# Designing a minibinder against a fungal cupin domain

The target is a cupin type-2 domain-containing protein from Dikarya: MSTFLPPPRVVITGHKTDGTSVFTADKTSKPFKPLGQTGTSFNSIHSSPSFPVSNTTPIRDLSTTLPKCPQNGVLFYTTDFAPYSSAPMHRTTTVDYTVILSGEVVVQLDGGMEKVLKAGECIVQRGTNHVWENRTGEWCRAVFVMVASKEIELADGTMLVETQSNGTN

The starting design was a 73-residue minibinder: EEESEEEEEEENEEIVDEMAEKLKKILKAQGMKVDEKKLEKAKEKTAKDLMKNPGMTLDFIKEYLFYYMFLIS

Structure prediction before any mutation:
Amino acid sequence: MSTFLPPPRVVITGHKTDGTSVFTADKTSKPFKPLGQTGTSFNSIHSSPSFPVSNTTPIRDLSTTLPKCPQNGVLFYTTDFAPYSSAPMHRTTTVDYTVILSGEVVVQLDGGMEKVLKAGECIVQRGTNHVWENRTGEWCRAVFVMVASKEIELADGTMLVETQSNGTN
Amino acid sequence: EEESEEEEEEENEEIVDEMAEKLKKILKAQGMKVDEKKLEKAKEKTAKDLMKNPGMTLDFIKEYLFYYMFLIS
């Protein structure tokens, strides 16, 4: 059976009051496992609620948080996609810079086209409707930097909006 | 046939309700608070997906519920 991936080591830098550059953290991330021990897990590493990013604001502990990008900011996290895992088709209003670190994962777009991404391969996801699907019996780790983006407006004025829970729209 | 379609929809809703209860137990064990309003919307969307793809596994249903509730607002 598949072997769990070790949690990433996270090193953080900062400054003393006199401006000297220092290391302020060196720790093993704590995986957040909202789907149980055998399900997909997340390691949210750092986030900023706005730009420009502050390098002096105290860093919030993200160890029990879900990977949601702030509306005007950035989120840096990893996902360990469980073997044979999937998610529903969705769009976020972000640009996502993603590198596959281990294993492989399928990205499927709403036009029916898909690509397999393997360790070392990158994707720049520009606010597209997509599914991440691990079709293998091995764990896949990907790193994500999600950056809040402008909404996409089509020539006819249609806005491609972030996917929402449907009720009455 | 309309009766057959309504019967299948009810069965799918029951499956989704069962998986939602299981997911709630997992989430509470992880210290997460479950927003019942978001859960009901997630159940509705997941049931629609199950109608479109009746081959969804129970694990997929659980993942879809989680995703709709927490990662799609």
């Amino acid at each position: 059976m598949s072997t769990f991936l070790p949690p990433p080591r996270v090193v953080i830098t900062g400054h003393k009051t006199d401006g000297t550059s220092v290391f302020t953290a060196d720790k093993t991330s704590k995986p957040f496992k909202p789907l149980g021990q055998t399900g997909t897990s997340f390691n949210s590493i750092h986030s900023s609620p706005s730009f420009p990013v502050s390098n002096t604001t105290p860093i919030r502990d993200l160890s029990t948080t879900l990977p949601k990008c702030p509306q005007n900011g950035v989120l840096f996290y990893t996902t360990d996609f469980a073997p044979y895992s999937s998610a529903p088709m969705h769009r976020t209003t972000t640009v996502d810079y993603t590198v596959i670190l281990s294993g492989e994962v399928v990205v499927q777009l709403d036009g029916g086209m898909e690509k397999v991404l393997k360790a070392g391969e990158c994707i720049v996801q520009r606010g597209t409707n997509h599914v991440w699907e691990n079709r293998t019996g091995e764990w896949c780790r990907a790193v994500f930097v999600m950056v809040a983006s402008k909404e996409i407006e089509l020539a006819d004025g249609t806005m491609l909006v972030e996917t929402q829970s449907n009720g009455t729209n | 046939e309309e009766e057959s379609e309504e019967e299948e929809e009810e069965e799918n809703e029951e499956i989704v309700d069962e998986m939602a209860e299981k997911l709630k137990k997992i989430l509470k064990a992880q210290g997460m608070k479950v927003d019942e309003k978001k859960l009901e919307k997630a159940k509705e969307k997941t049931a629609k997906d199950l109608m479109k793809n009746p081959g969804m596994t129970l694990d997929f249903i659980k993942e879809y519920l989680f995703y709709y509730m927490f990662l799609i607002s």

The target site combined strand residues, including F42, Y77, T79, H130 and W132, with several loops: F32 to G36, L66 and P67, Y84 to H90, and T163 to G167. The binder met it mainly through helix 1, helix 3 and a C-terminal tail. All structures and effects described here came from computation, and none from experiment.

## The tail and helix 3

The first mutant carried I72->S in the binder's tail, and its predicted engagement with the target faded. The isoleucine had rested against target H90 and T163, whereas the serine mutant could not be placed reliably. The tail may have needed a larger nonpolar side chain here.

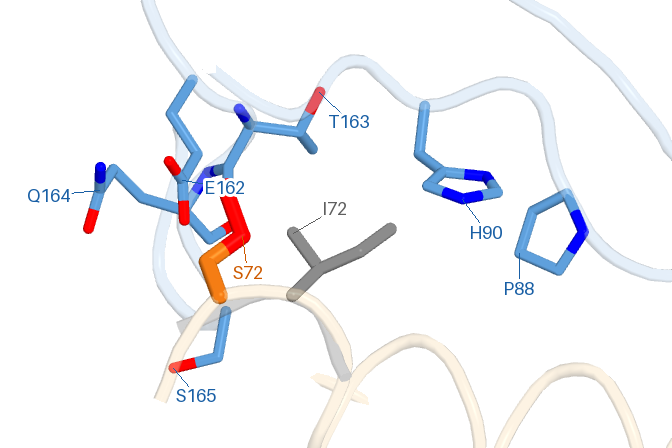
I72->S near target H90 and T163, with the old side chain gray, the new one orange and target residues blue. Dashes in these pictures mark polar contacts in a single prediction; a bond that most other predictions lack is treated as absent in the text.

The next swap, E63->K in helix 3, strongly destabilized the modelled complex. The glutamate had touched target L35 and S85 and hydrogen-bonded to the backbone of S86. Lysine gave no trustworthy binding arrangement. A carboxylate can accept a bond from a backbone NH and lysine's amine cannot, which may explain the loss.

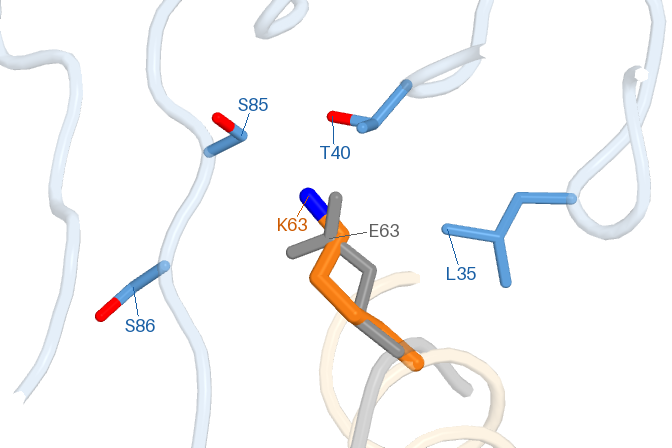
E63->K beside target L35, S85 and S86.

## The edges of the interface

Grafting L23->T in helix 1 and S73->F at the C-terminus onto the starting design loosened its predicted grip. Binder L23 had only grazed target P34 and L35, and S73 had brushed target K68 and Q164. The mutant's position was uncertain, and neither swap could be blamed individually.

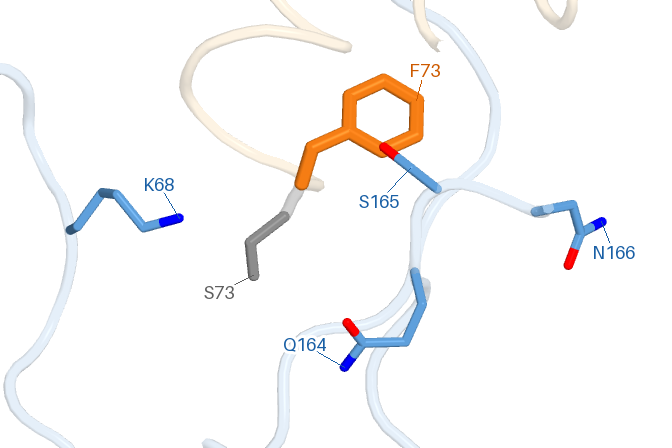
S73->F near target K68 and Q164, with the mutant laid onto the earlier design's pose.

Introducing K45->N in helix 2 brought no real shift in predicted binding. The lysine had bonded to the backbone of target Q164 and touched S165. The shorter asparagine made no lasting contact, and binder F70 lost a backbone bond to target K68. These interactions apparently mattered little.

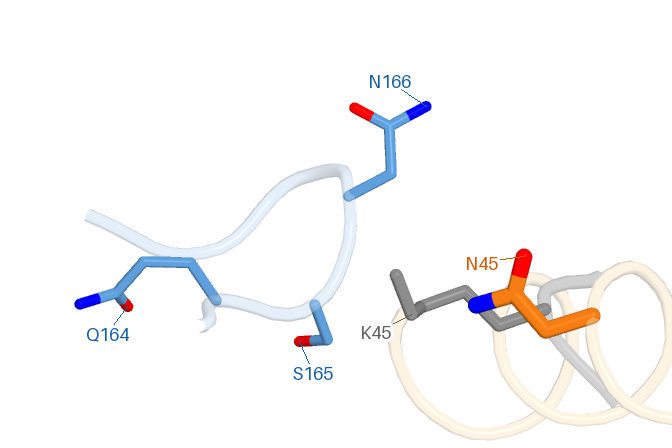
K45->N near target Q164 and S165.

## Tail positions 70 and 71

L71->P was a large gain for predicted binding. The leucine had lain against target P67, but the proline sat against T163, Q164 and S165 instead. The backbone of binder S73 gained hydrogen bonds to target H130 and W132, and binder K38 reached S165, while F60 left target S85 and F70 lost its bond to target K68. Proline restricts backbone rotation, so it plausibly steered the tail toward the strands. This mutant became the best design so far.

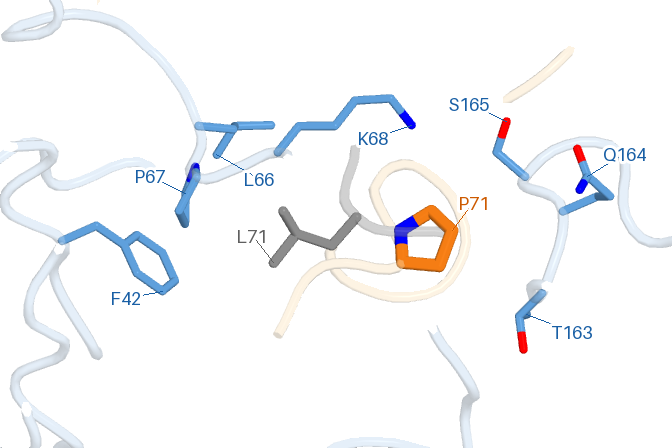
L71->P with target P67, T163, Q164 and S165.

F70->L, next door, was likely a major setback. Both side chains touched target L66, and binder F60 even regained S85, so the contacts alone did not explain the drop. The broad aromatic ring may have covered the target's leucine more fully.

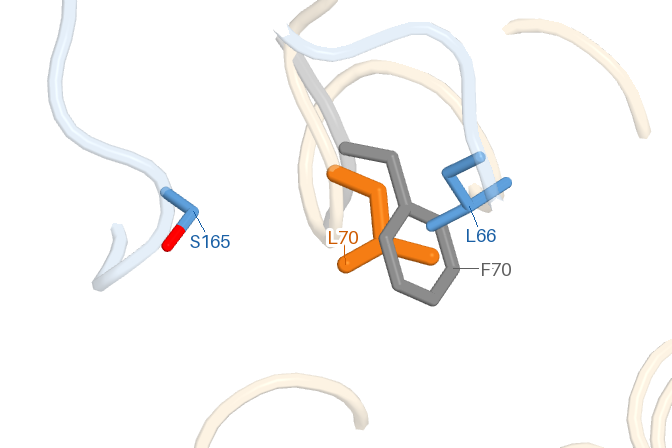
F70->L beside target L66 and S165.

## Helix 1 at P34

With L27->W, engagement with the target likely remained steady. Tryptophan kept leucine's contact with target P34 and added a hydrogen bond to its backbone, and binder F60 again touched S85. However, binder I26 and K62 lost interactions with target L35, and Q30 with K33. The bulkier ring seemed to trade its neighbours' contacts for its own, and it was not kept.

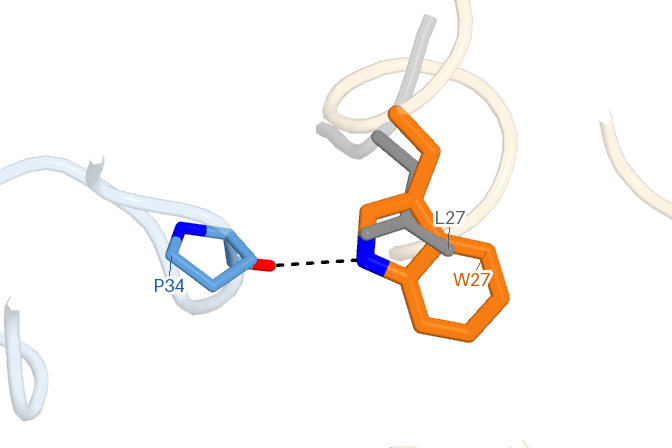
L27->W beside target P34.

## The T163 to G167 loop and the strands

P71->N greatly destabilized the predicted complex. Asparagine bonded to the backbones of target R91 and T163, but it gave up proline's contacts with Q164 and S165, and binder S73 lost its bonds to H130 and W132. New local bonds apparently could not compensate for a loosened tail end.

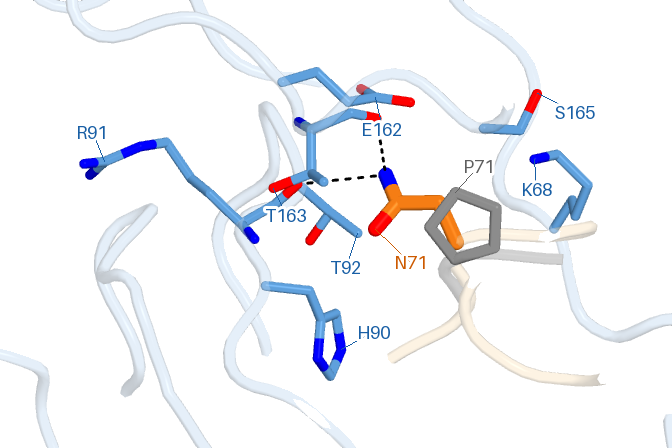
P71->N near target R91, T163 and S165.

Placing K38->Y in helix 2 of the best design so far weakened its modelled hold. Lysine had both touched and hydrogen-bonded to target S165. Tyrosine lay against S165 and N166 without that bond, suggesting that this polar loop preferred a flexible donor to a ring.

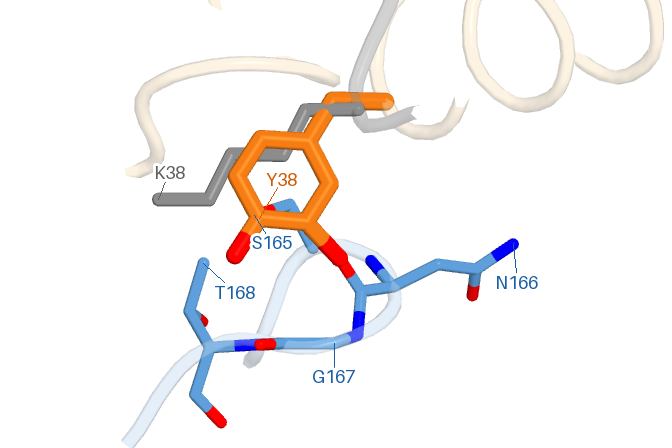
K38->Y beside target S165 and N166.

Introducing P71->V produced a steep decline in predicted binding. Valine touched the same target residues as proline, T163 through S165, yet binder S73 again lost H130 and W132. Leucine, asparagine and valine all lacked those bonds, which pointed to proline's backbone constraint as the useful property.

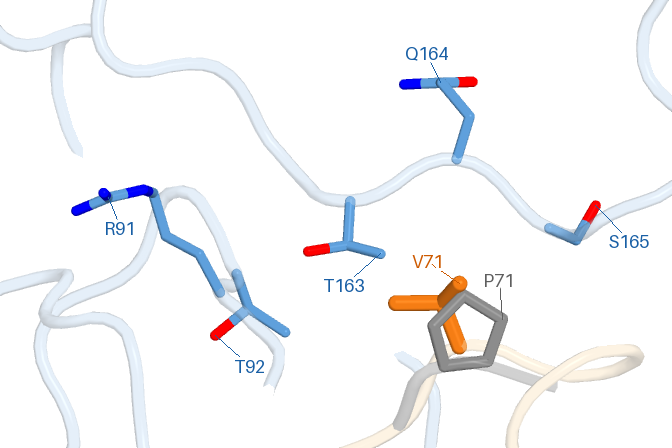
P71->V beside target T163, Q164 and S165.

S73->N was a gain for computed binding. Serine had hydrogen-bonded to target Y77, with its backbone bonded to H90, H130 and W132. Asparagine preserved all of this, added a bond to T79 and touched F42. Its longer amide, both donor and acceptor, seemed well suited to hydroxyl groups set among aromatic rings. The swap joined P71 in the best design so far.

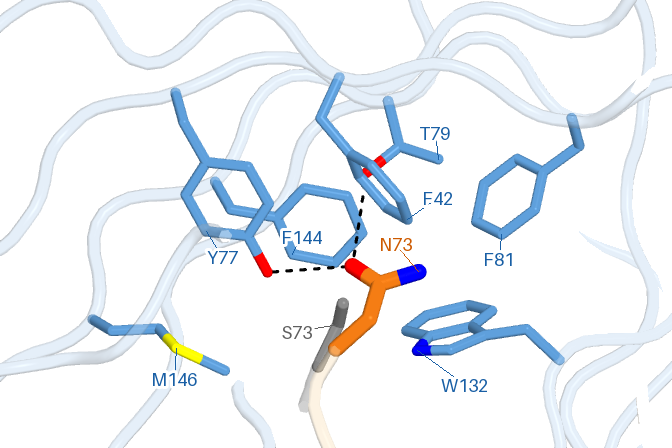
S73->N among target F42, Y77, T79 and W132.

## Nonpolar contacts along the loops

The pair Y68->L in helix 3 and I72->M in the tail was likely a serious setback. Leucine still touched target P88, and methionine kept the contacts that isoleucine by then made with target F42, L66 and P67. But position 72 lost its backbone bond to H90, binder E63 its bond to S86, and N73 its contact with F42. A new backbone bond from binder M69 to S165 evidently did not compensate. The two swaps' effects could not be separated.

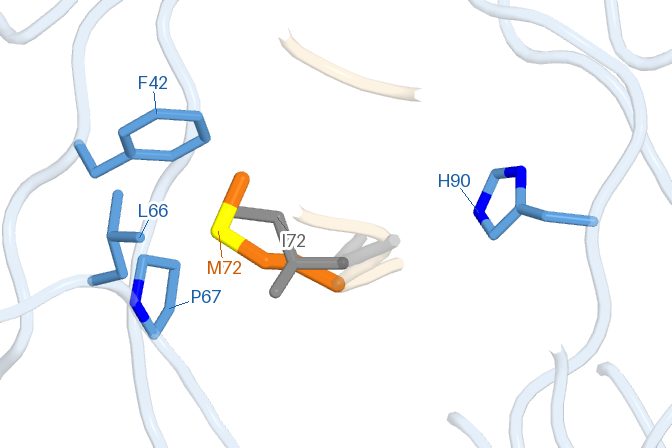
I72->M among target F42, L66, P67 and H90.

The Q30->I mutant, altered in helix 1, engaged the target about as well as before in the model. Glutamine had touched target F32 and K33, and isoleucine touched F32 and P34. Binder Y67 picked up target L35 while K41 let go of N166. The position seemed to accept polar or nonpolar side chains, and glutamine stayed.

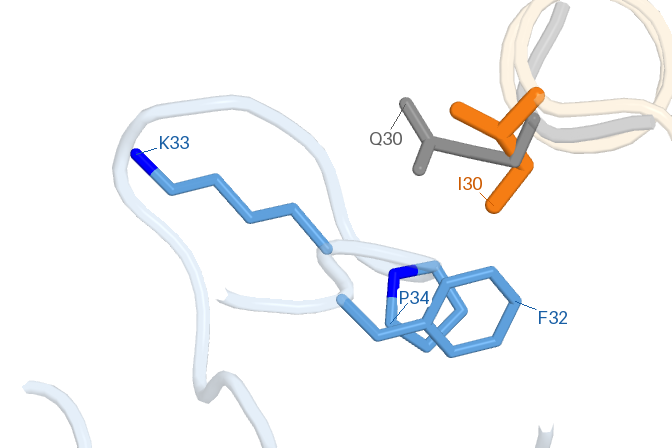
Q30->I beside target F32, K33 and P34.

Together, F60->L and Y64->F in helix 3 stabilized the predicted complex. Position 60 still touched target S86, and position 64 still covered S86, A87 and P88, so the contacts offered no clear explanation. Tyrosine's early bond to the A87 backbone was already absent, perhaps leaving its hydroxyl dispensable. Neither swap was tested alone, and both were carried forward.

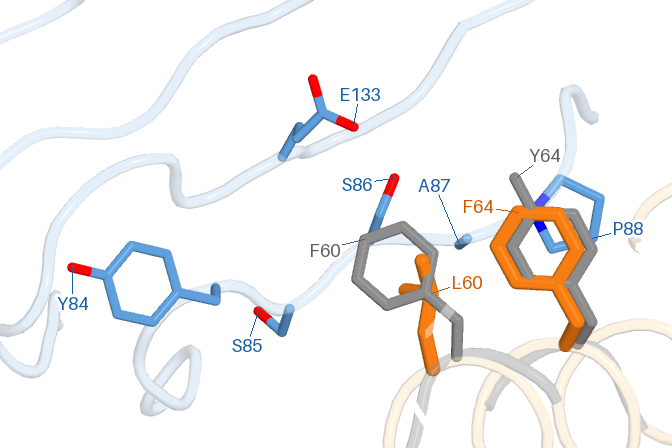
Y64->F and F60->L along target S86, A87 and P88.

Adding I26->N to helix 1 left the predicted grip essentially unchanged. Asparagine touched target L35 and G36, as isoleucine had. Binder E63 exchanged its contacts with L35, S85 and S86 for a hydrogen bond to target T40, and F66 reached F42. Glutamate may thus have had an alternative partner. The swap was not retained.

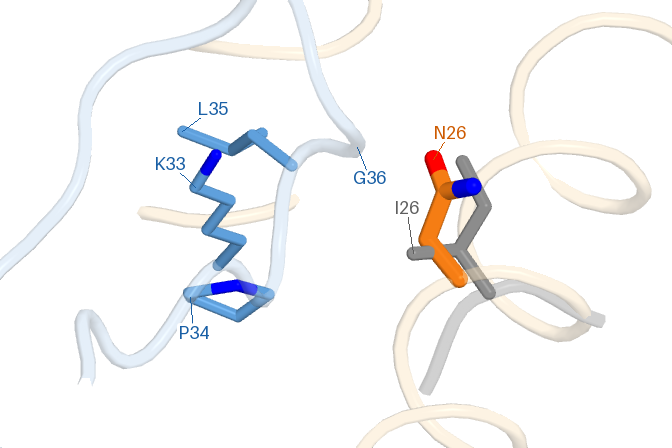
I26->N beside target L35 and G36.

Introducing K45->E in helix 2 with Y68->R in helix 3 gave no appreciable shift in expected binding. Position 45 had no persistent target contact before or after. Arginine lay against target P88 as tyrosine had, possibly using its long, flat-ended side chain, and binder F66 gained target F42. Neither swap was kept.

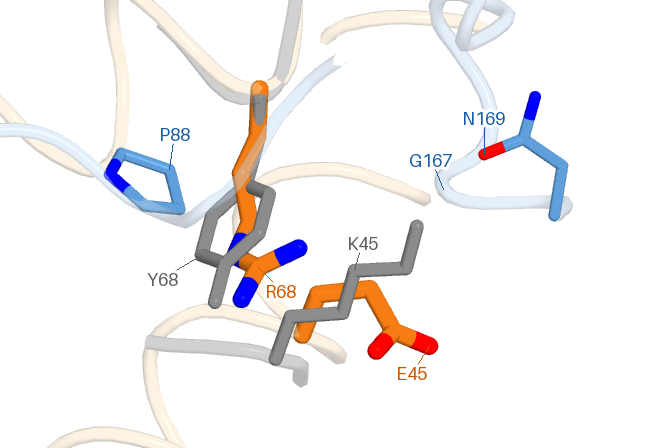
Y68->R and K45->E, with target P88, G167 and N169.

## The whole interface

The best design overall combined F60->L, Y64->F, L71->P and S73->N. It was predicted to bind far better than the start, with a confidently modelled interface.

Its sequence was: EEESEEEEEEENEEIVDEMAEKLKKILKAQGMKVDEKKLEKAKEKTAKDLMKNPGMTLDLIKEFLFYYMFPIN

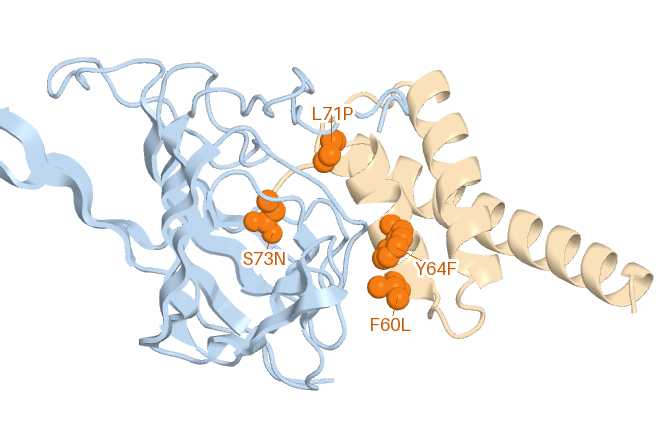
The final complex, with the target pale blue, the binder pale orange and the side chains that differ from the start as orange spheres.

The predictions favored, above all, a well-positioned binder tail. That meant an aromatic F70 against target L66, proline at 71 beside T163 and Q164, and isoleucine at 72 against F42, L66 and P67. Asparagine at 73 bonded to target Y77 and T79, with its backbone held by H90, H130 and W132.

In helix 3, they favored an acceptor such as E63 near target S86, and L60 paired with F64 along S86 to P88. In helix 2, lysine at 38 suited target S165. Binder positions 26, 27, 30 and 45 tolerated the swaps tried.

The changes to avoid, by these predictions, were replacing P71, shrinking F70 or I72, reversing the charge at 63 and putting tyrosine at 38, along with the pairs L23->T with S73->F and Y68->L with I72->M.